# Reading a Nanobody Interface, Swap by Swap

The target is a YokE-like PH domain-containing protein from *Caryophanon*, possibly one domain of a longer chain. The binder is a nanobody, a single antibody domain that meets its target mainly through three loops, CDR1 to CDR3. A structure prediction model generated every structure and binding outcome in this document; nothing here was measured.

Target sequence: MFFLRKLQNERTLQRIYIGHGHPITRYRQSIAYSEAQVIQQHERILASIAVQLPEAIHRHMYGLLVATSERLLFITSSRHYGSFFDIYPYDTIEQLRTRRLKQTEIVLRFRRMEKVFIVSFVDERLSEFRQVIRAQMQPSS

Starting nanobody sequence: QVQLVESGGGLVQAGGSLRLSCAASGFTIKYGNSYWYRQAPGKEREWVAAIFSFRGRTEYADSVKGRFTISRDNAKNTVYLQMNSLKPEDTAVYYCYVNNFRHYWGQGTQVTVSA

A model of the two together, with the target as the first chain:
């Protein structure tokens, strides 16, 4: 199976996935994995932020929370954990909220569980990302 | 001990069928999302199918849609992949993956589809 995505330079990919001016180093492998193996041919990236899973769940697991035209994805690739992604269909997300304790977190609530993501770079992209997900969670009339 | 064990792989002719099983022990799969991945020699792991805790919703990679069916038996704590109309390009090691509290991976089972 081959995905024929348009090749993008690193500066463009940085802007798309984590935002202009943010360090790409911890996310470079995840971005490459996303482009090569995760985003399907007809799937469009609507918004993306850099995240980390809570330390109590996984030590130093960095990745991307990517909202596409079809689904919400957590995408990760590292030497330690390998490459994989989780799929969160928009119609399974009951609530999205942000909480601000010592770290800024996105919390996705599903019928039987929550998933928590630590936001790596807190800026205007977080508000835009939340708006995109909320729009996708709304059924079309 | 926490473990995912795949079984049901083997050699099959093109056009044939196989059913893979992934038995979990030490944790309960019904609370998480379960996935099948595959890896052909010299290639990166490729997602194949997912089944979600929410009402058993399923999703498939375009390359297998209509041919493969993922399912779950919570009583047996087992995830299945029914593979029909197999093609030589389906040849790979198939891995079970469950995202529950942590990320759990099986050891893989070989599927070989001859022309």
């Amino acid at each position: 199976m081959f995905f024929l995505r348009k090749l993008q330079n690193e500066r463009t990919l940085q802007r798309i996935y984590i935002g202009h001016g943010h360090p790409i180093t911890r996310y470079r492998q995840s971005i490459a994995y996303s482009e090569a193996q995760v985003i399907q041919q007809h799937e469009r990236i609507l918004a993306s932020i850099a995240v980390q899973l809570p330390e109590a769940i996984h030590r130093h697991m960095y990745g991307l929370l990517v909202a596409t035209s079809e689904r919400l994805l957590f995408i990760t690739s590292s030497r330690h954990y390998g490459s994989f992604f989780d799929i969160y269909p928009y119609d399974t997300i009951e609530q999205l909220r942000t909480r601000r304790l010592k770290q800024t977190e996105i919390v996705l609530r599903f019928r039987r569980m929550e998933k928590v993501f630590i936001v790596s770079f807190v800026d205007e992209r977080l508000s835009e990302f939340r708006q995109v997900i909320r729009a996708q969670m709304q059924p079309s009339s | 001990q926490v473990q995912l064990v795949e079984s049901g792989g083997g050699l099959v002719q093109a056009g044939g069928s196989l059913r893979l099983s992934c038995a979990a022990s030490g944790f309960t799969i019904k609370y998480g999302n379960s996935y099948w991945y595959r890896q052909a020699p010299g290639k990166e792991r490729e997602w194949v199918a997912a089944i979600f805790s929410f009402r058993g919703r399923t999703e498939y990679a375009d390359s297998v849609k209509g041919r493969f069916t993922i399912s779950r038996d919570n009583a047996k704590n087992t995830v299945y992949l029914q593979m029909n109309s197999l093609k030589p390009e389906d040849t790979a090691v198939y891995y079970c993956y469950v995202n529950n509290f942590r990320h759990y991976w099986g050891q893989g089972t070989q599927v070989t589809v001859s022309a």

Residues are numbered sequentially along each chain. The site centers on a target strand running from F84 to Y88, with greasy side chains (F84, F85, I87) and backbone open to hydrogen bonds. Charged residues surround it: D86 and D91 are acidic, while K115, R111 and R112 are basic. L53, A56 and I57 add a nonpolar loop.

In the starting model, the binder's Y35, Y37, W47, F52 and Y97 cover the strand. Binder R57 pairs with target D91, binder E59 pairs with target R71, and binder N99 hydrogen-bonds to D86 and K115. Each step below is compared with the running best, the design that holds the lead at that point.

## 1. Y to I at position 35

This CDR1 swap is expected to be a weaker binder, so the start remains the running best. Y35 packs on target D86 and I87, and its side chain hydrogen-bonds to the backbone of I87. The model settles on no reliable pose for I35. Isoleucine is greasy but has no hydroxyl, so losing that hydrogen bond is a likely cost.

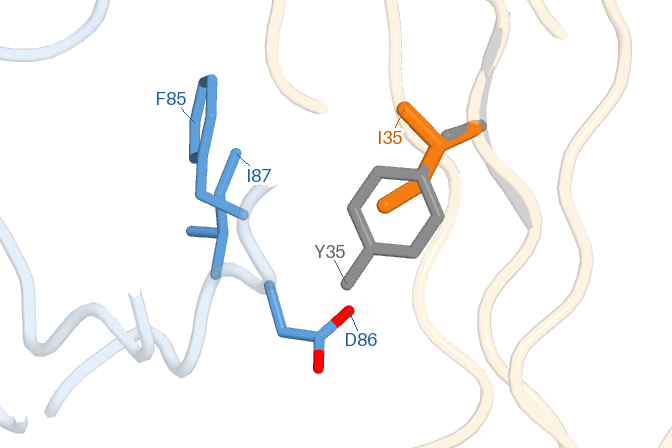
Y to I at position 35, with the old side chain gray, the new one orange and target residues F85, D86 and I87 blue. In every panel, a dashed line is a polar contact in that particular model; the text counts only contacts that most of the models share.

## 2. N to V at position 33 and E to F at position 59

Together, the CDR1 and CDR2 swaps rank worse, and the running best is unchanged. N33 only grazes target I87, Y88 and M113, whereas E59 forms a salt bridge with target R71. Phenylalanine cannot replace that charge, a plausible reason for the loss. With no dependable pose and two swaps at once, neither can be blamed alone.

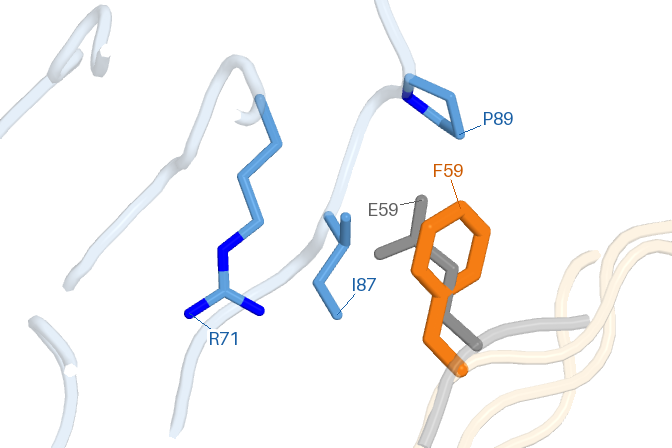
E to F at position 59, shown with target residues R71, I87 and P89.

## 3. Y to L at position 31

This CDR1 swap is computed to be unfavorable and is not carried forward. Y31 has only a light touch on target M113 in the running best, and the variant's pose is too uncertain to compare. The contacts therefore leave the result unexplained.

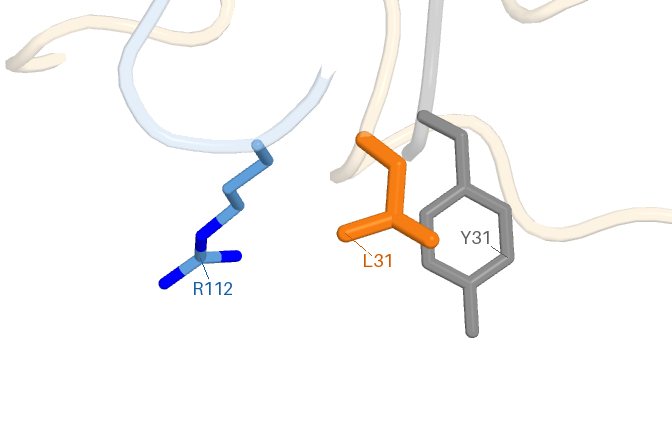
Y to L at position 31, shown with target residue R112.

## 4. F to L at position 54

This CDR2 swap is expected to be a stronger binder and becomes the running best. F54 packs on target T92 and R111; L54 keeps only T92. Elsewhere, binder Y37 loses its packing on F85, and R102 loses a hydrogen bond to the backbone of I57. Fewer contacts accompany a better rank, so the contact picture does not account for the gain.

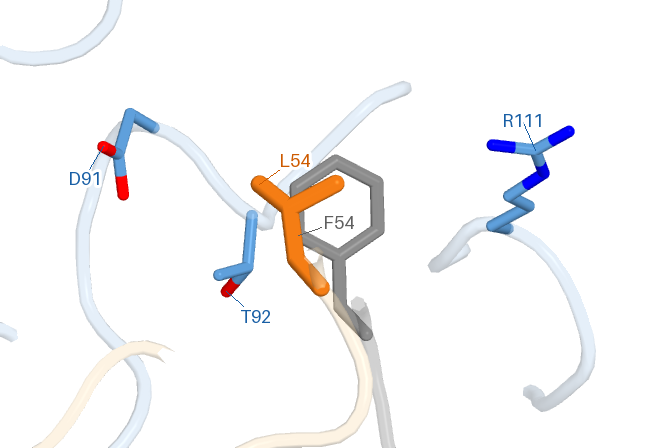
F to L at position 54, shown with target residues D91, T92 and R111.

## 5. R to Y at position 102

This CDR3 swap ranks better and is carried forward on top of L54. R102 merely brushes target A56 in the previous design, while Y102 packs on neighboring I57. The likely reason is that an aromatic ring suits this nonpolar loop better than a charged, flexible arginine does.

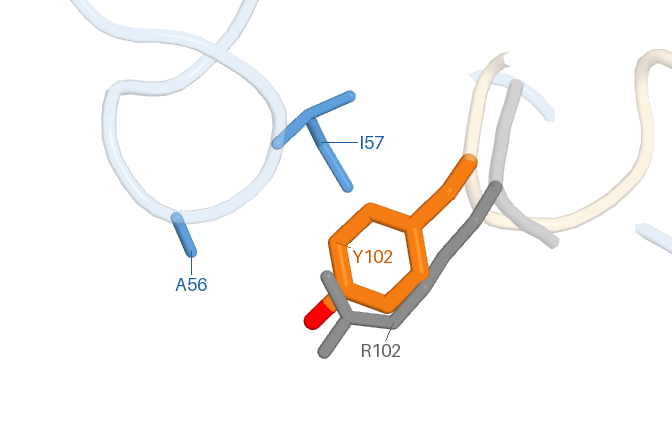
R to Y at position 102, shown with target residues A56 and I57.

## 6. A to V at position 50 and F to W at position 52

This CDR2 pair is computed to be strongly unfavorable, and the running best stays put. Yet V50 now packs on target I87, and W52 keeps the packing of F52 on I87 and P89 while adding a hydrogen bond to the backbone of I87. Binder R45, however, loses its bond to the backbone of S83. Both new side chains are bulkier, so crowding is possible, but the pair cannot show which swap does the harm.

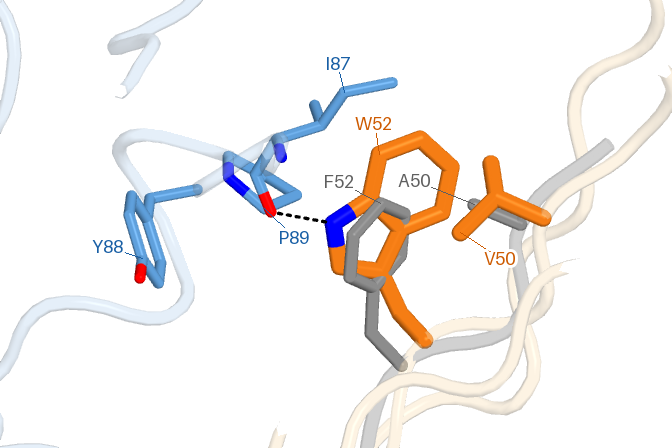
F to W at position 52 and A to V at position 50, shown with target residues I87, Y88 and P89.

## 7. E to V at position 59

This CDR2 swap is expected to be a weaker binder and is set aside. E59 holds a salt bridge with target R71; V59 gives that up for slight contact with I87. Binder H103 gains packing on target H58, but that does not rescue the rank. Losing a pair of opposite charges is the probable cost.

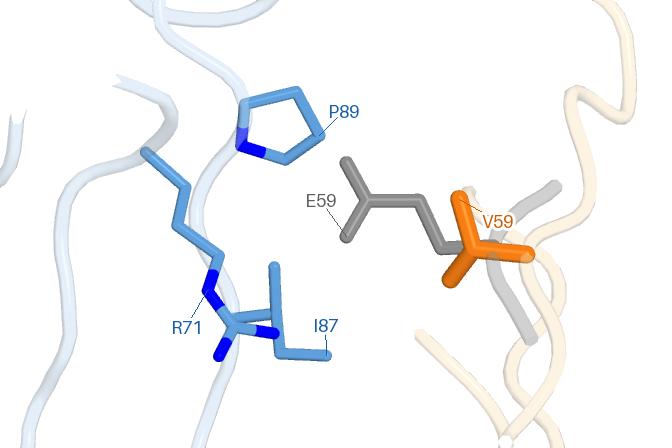
E to V at position 59, shown with target residues R71, I87 and P89.

## 8. Y to F at position 31 and R to K at position 55

The combined swaps in CDR1 and CDR2 rank worse, leaving the running best in place. F31 packs on target R112 just as Y31 does, and neither R55 nor K55 makes a lasting contact. L54 even gains packing on R111. The missing tyrosine hydroxyl may matter, but these contacts do not show it, and the two swaps are not separated.

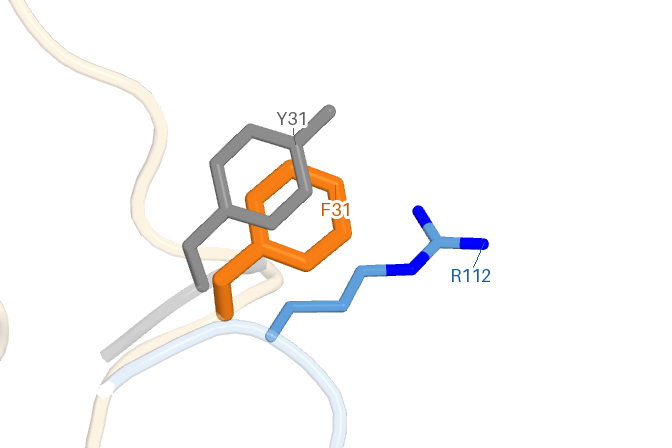
Y to F at position 31, shown with target residue R112.

## 9. R to W at position 57

This CDR2 swap is expected to be a much weaker binder, so R57 remains. It packs on target P89 and forms a salt bridge with D91. The model gives no trustworthy placement for W57, but tryptophan carries no positive charge to offer D91, which probably explains much of the drop.

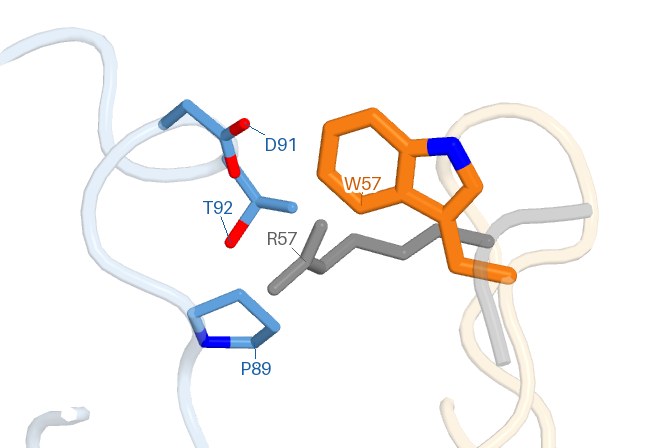
R to W at position 57, shown with target residues P89, D91 and T92.

## 10. E to V at position 59 and N to E at position 100

This pair, one swap in CDR2 and one in CDR3, is computed to be favorable and becomes the running best. V59 again loses the salt bridge to target R71. At position 100, the binder's backbone bonds to K115 both before and after. Y31 gains a hydrogen bond to R112, and L54 now packs on R111 and R112 instead of T92.

Since V59 alone ranked worse on this same background, adding E100 to it is what turns the result around. An acidic side chain near basic K115 is a reasonable explanation. E100 without V59 remains untested.

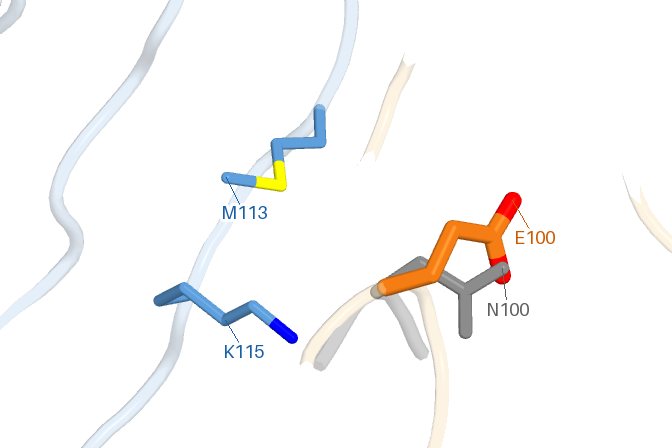
N to E at position 100, shown with target residues M113 and K115.

## 11. Y to Q at position 97

This CDR3 swap ranks worse and is not kept. Y97 packs on target F84 and D86 and hydrogen-bonds to D86; Q97 only skims both. Y102 and H103 gain contacts with target E55, while Y31 loses its bond to R112. Glutamine is polar but lacks the aromatic ring that suits F84, a likely source of the loss.

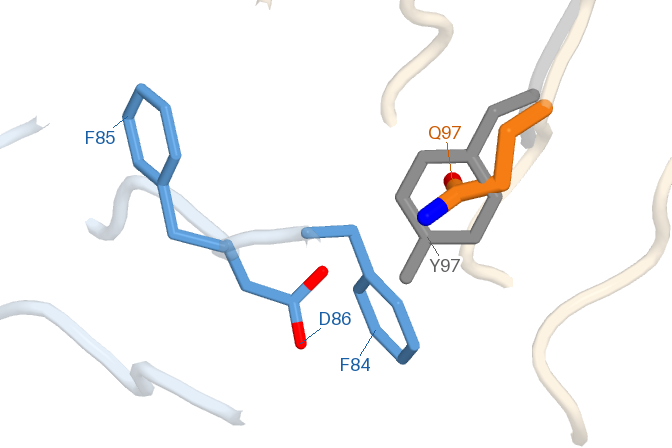
Y to Q at position 97, shown with target residues F84, F85 and D86.

## 12. Y to Q at position 31

This CDR1 swap is expected to be a weaker binder, and Y31 stays. In the running best, Y31 both packs on and hydrogen-bonds to target R112, but Q31 makes only passing contact there. L54 also slips from R111 and R112 back to T92. Glutamine offers no aromatic surface to the arginine, which may be why the contact fades.

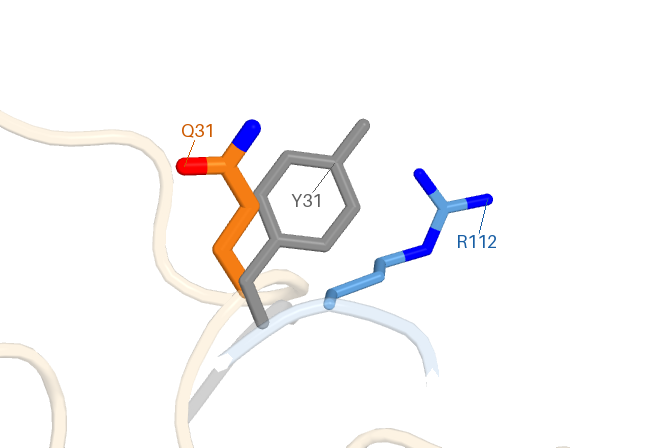
Y to Q at position 31, shown with target residue R112.

## 13. N to L at position 33 and R to D at position 57

Together these swaps in CDR1 and CDR2 rank far worse, and the running best holds. N33 touches target I87, Y88 and M113 lightly, while R57 carries the salt bridge to D91. D57 would bring a negative charge toward another negative charge, a probable source of trouble. The variant's pose is unreliable, though, and the share due to L33 is unknown.

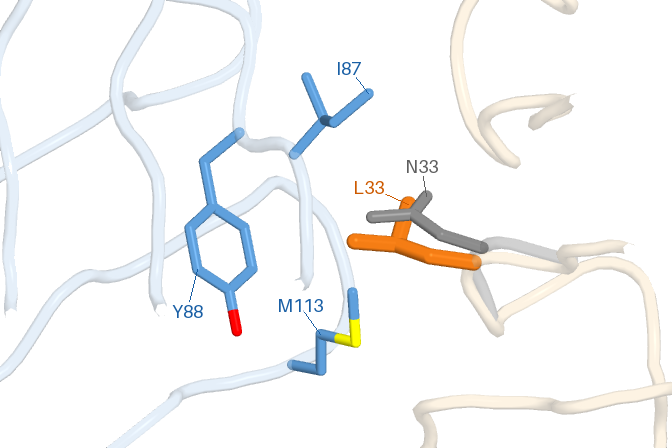
N to L at position 33, shown with target residues I87, Y88 and M113.

## 14. N to Q at position 99

This CDR3 swap is computed to be strongly unfavorable and goes no further. N99 hydrogen-bonds to target D86, Y88 and K115. Q99 still packs on D86 and Y88 but loses all three bonds, and Y31 loses its bond to R112. The two side chains share an amide group, so glutamine's extra length is the likely problem.

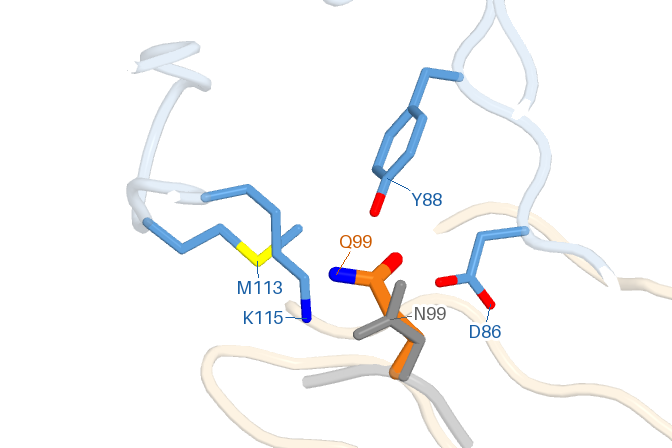
N to Q at position 99, shown with target residues D86, Y88, M113 and K115.

## 15. Y to A at position 35

This CDR1 swap is expected to be a much weaker binder, so Y35 remains. Its packing on target D86 and I87 disappears, as does its side chain's bond to the backbone of I87. Contacts from Y31 and L54 to the target arginines go too. Alanine is probably just too small to fill the role.

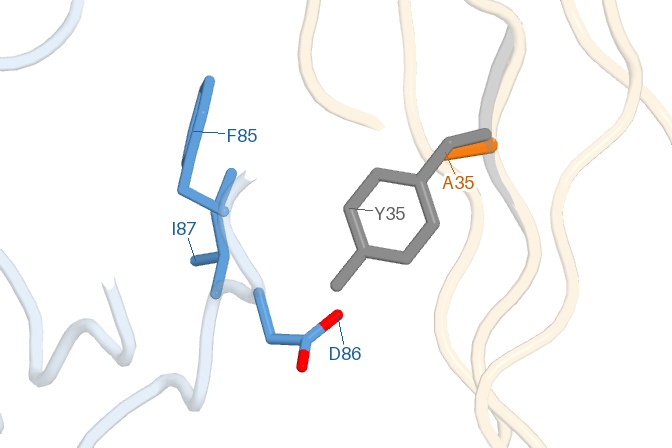
Y to A at position 35, shown with target residues F85, D86 and I87.

## 16. R to H at position 55

This CDR2 swap ranks far worse and is dropped. The binder's R55 makes no lasting contact, and H55 only grazes target R111. Y31 loses its bond to R112, and L54 loses its packing there. Those losses accompany the drop, but the contacts do not explain why position 55 matters so much.

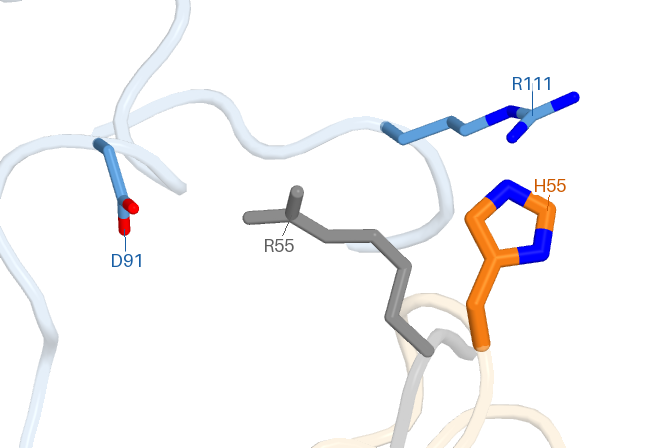
R to H at position 55, shown with target residues D91 and R111.

## 17. Y to S at position 97

This CDR3 swap is computed to be strongly unfavorable, and Y97 is retained. S97 has no stable contact in place of tyrosine's packing on target F84 and D86 and its bond to D86. H103 picks up a hydrogen bond to D86, but the rank still falls. Serine keeps a hydroxyl but is likely too small to cover the site.

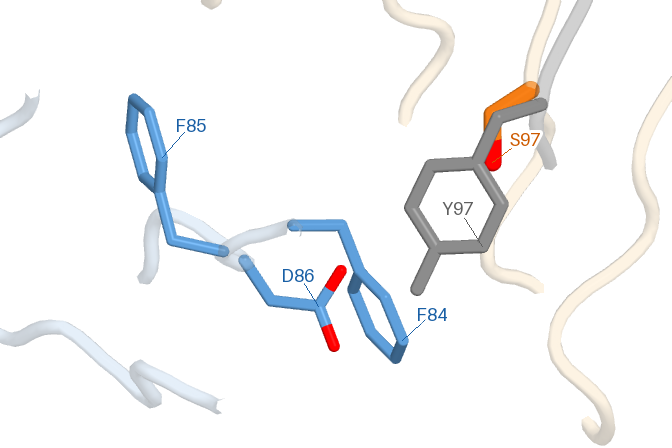
Y to S at position 97, shown with target residues F84, F85 and D86.

## The final design

The overall best is the design from step 10, carrying L54, V59, E100 and Y102. It is expected to be a far stronger binder than the start, and its modelled interface is confident.

Final nanobody sequence: QVQLVESGGGLVQAGGSLRLSCAASGFTIKYGNSYWYRQAPGKEREWVAAIFSLRGRTVYADSVKGRFTISRDNAKNTVYLQMNSLKPEDTAVYYCYVNEFYHYWGQGTQVTVSA

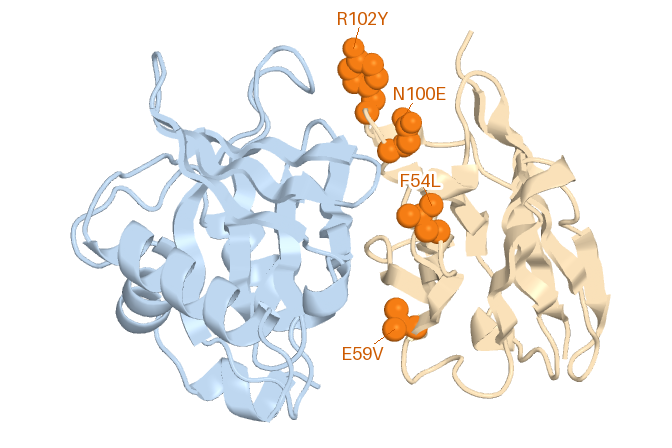
The whole final complex, with the target pale blue, the binder pale orange and the side chains that differ from the start as orange spheres.

## What this target wants from a binder

The predictions favor large aromatic side chains with a hydroxyl over the central strand. Tyrosine at 35 outranks isoleucine and alanine, and tyrosine at 97 outranks glutamine and serine. Tyrosine at 31 also beats leucine and glutamine, though its comparison with phenylalanine is blurred by a second swap.

Polar positions need a close fit. Asparagine at 99 is favored over glutamine, despite their shared chemistry. Arginine at 57 suits acidic D91: tryptophan ranks far worse, as does aspartate, though aspartate came with another swap.

At the edges, leucine at 54 and tyrosine at 102 are favored over the original residues. Glutamate at 100 helps when valine is at 59, but that valine alone ranks worse than glutamate. Arginine at 55 is best left alone, even without a clear contact to justify it.

What to avoid is shrinking the central tyrosines, removing the charge that faces D91, or assuming that more contacts mean a better rank. The bulkier pair at 50 and 52 gained contacts and still fell sharply. Swaps at 33 appeared only in losing pairs, so its own preference stays open. Y37, R45, W47, F101, H103 and W105 also touch the target but were never swapped, so their importance is inferred from the model alone.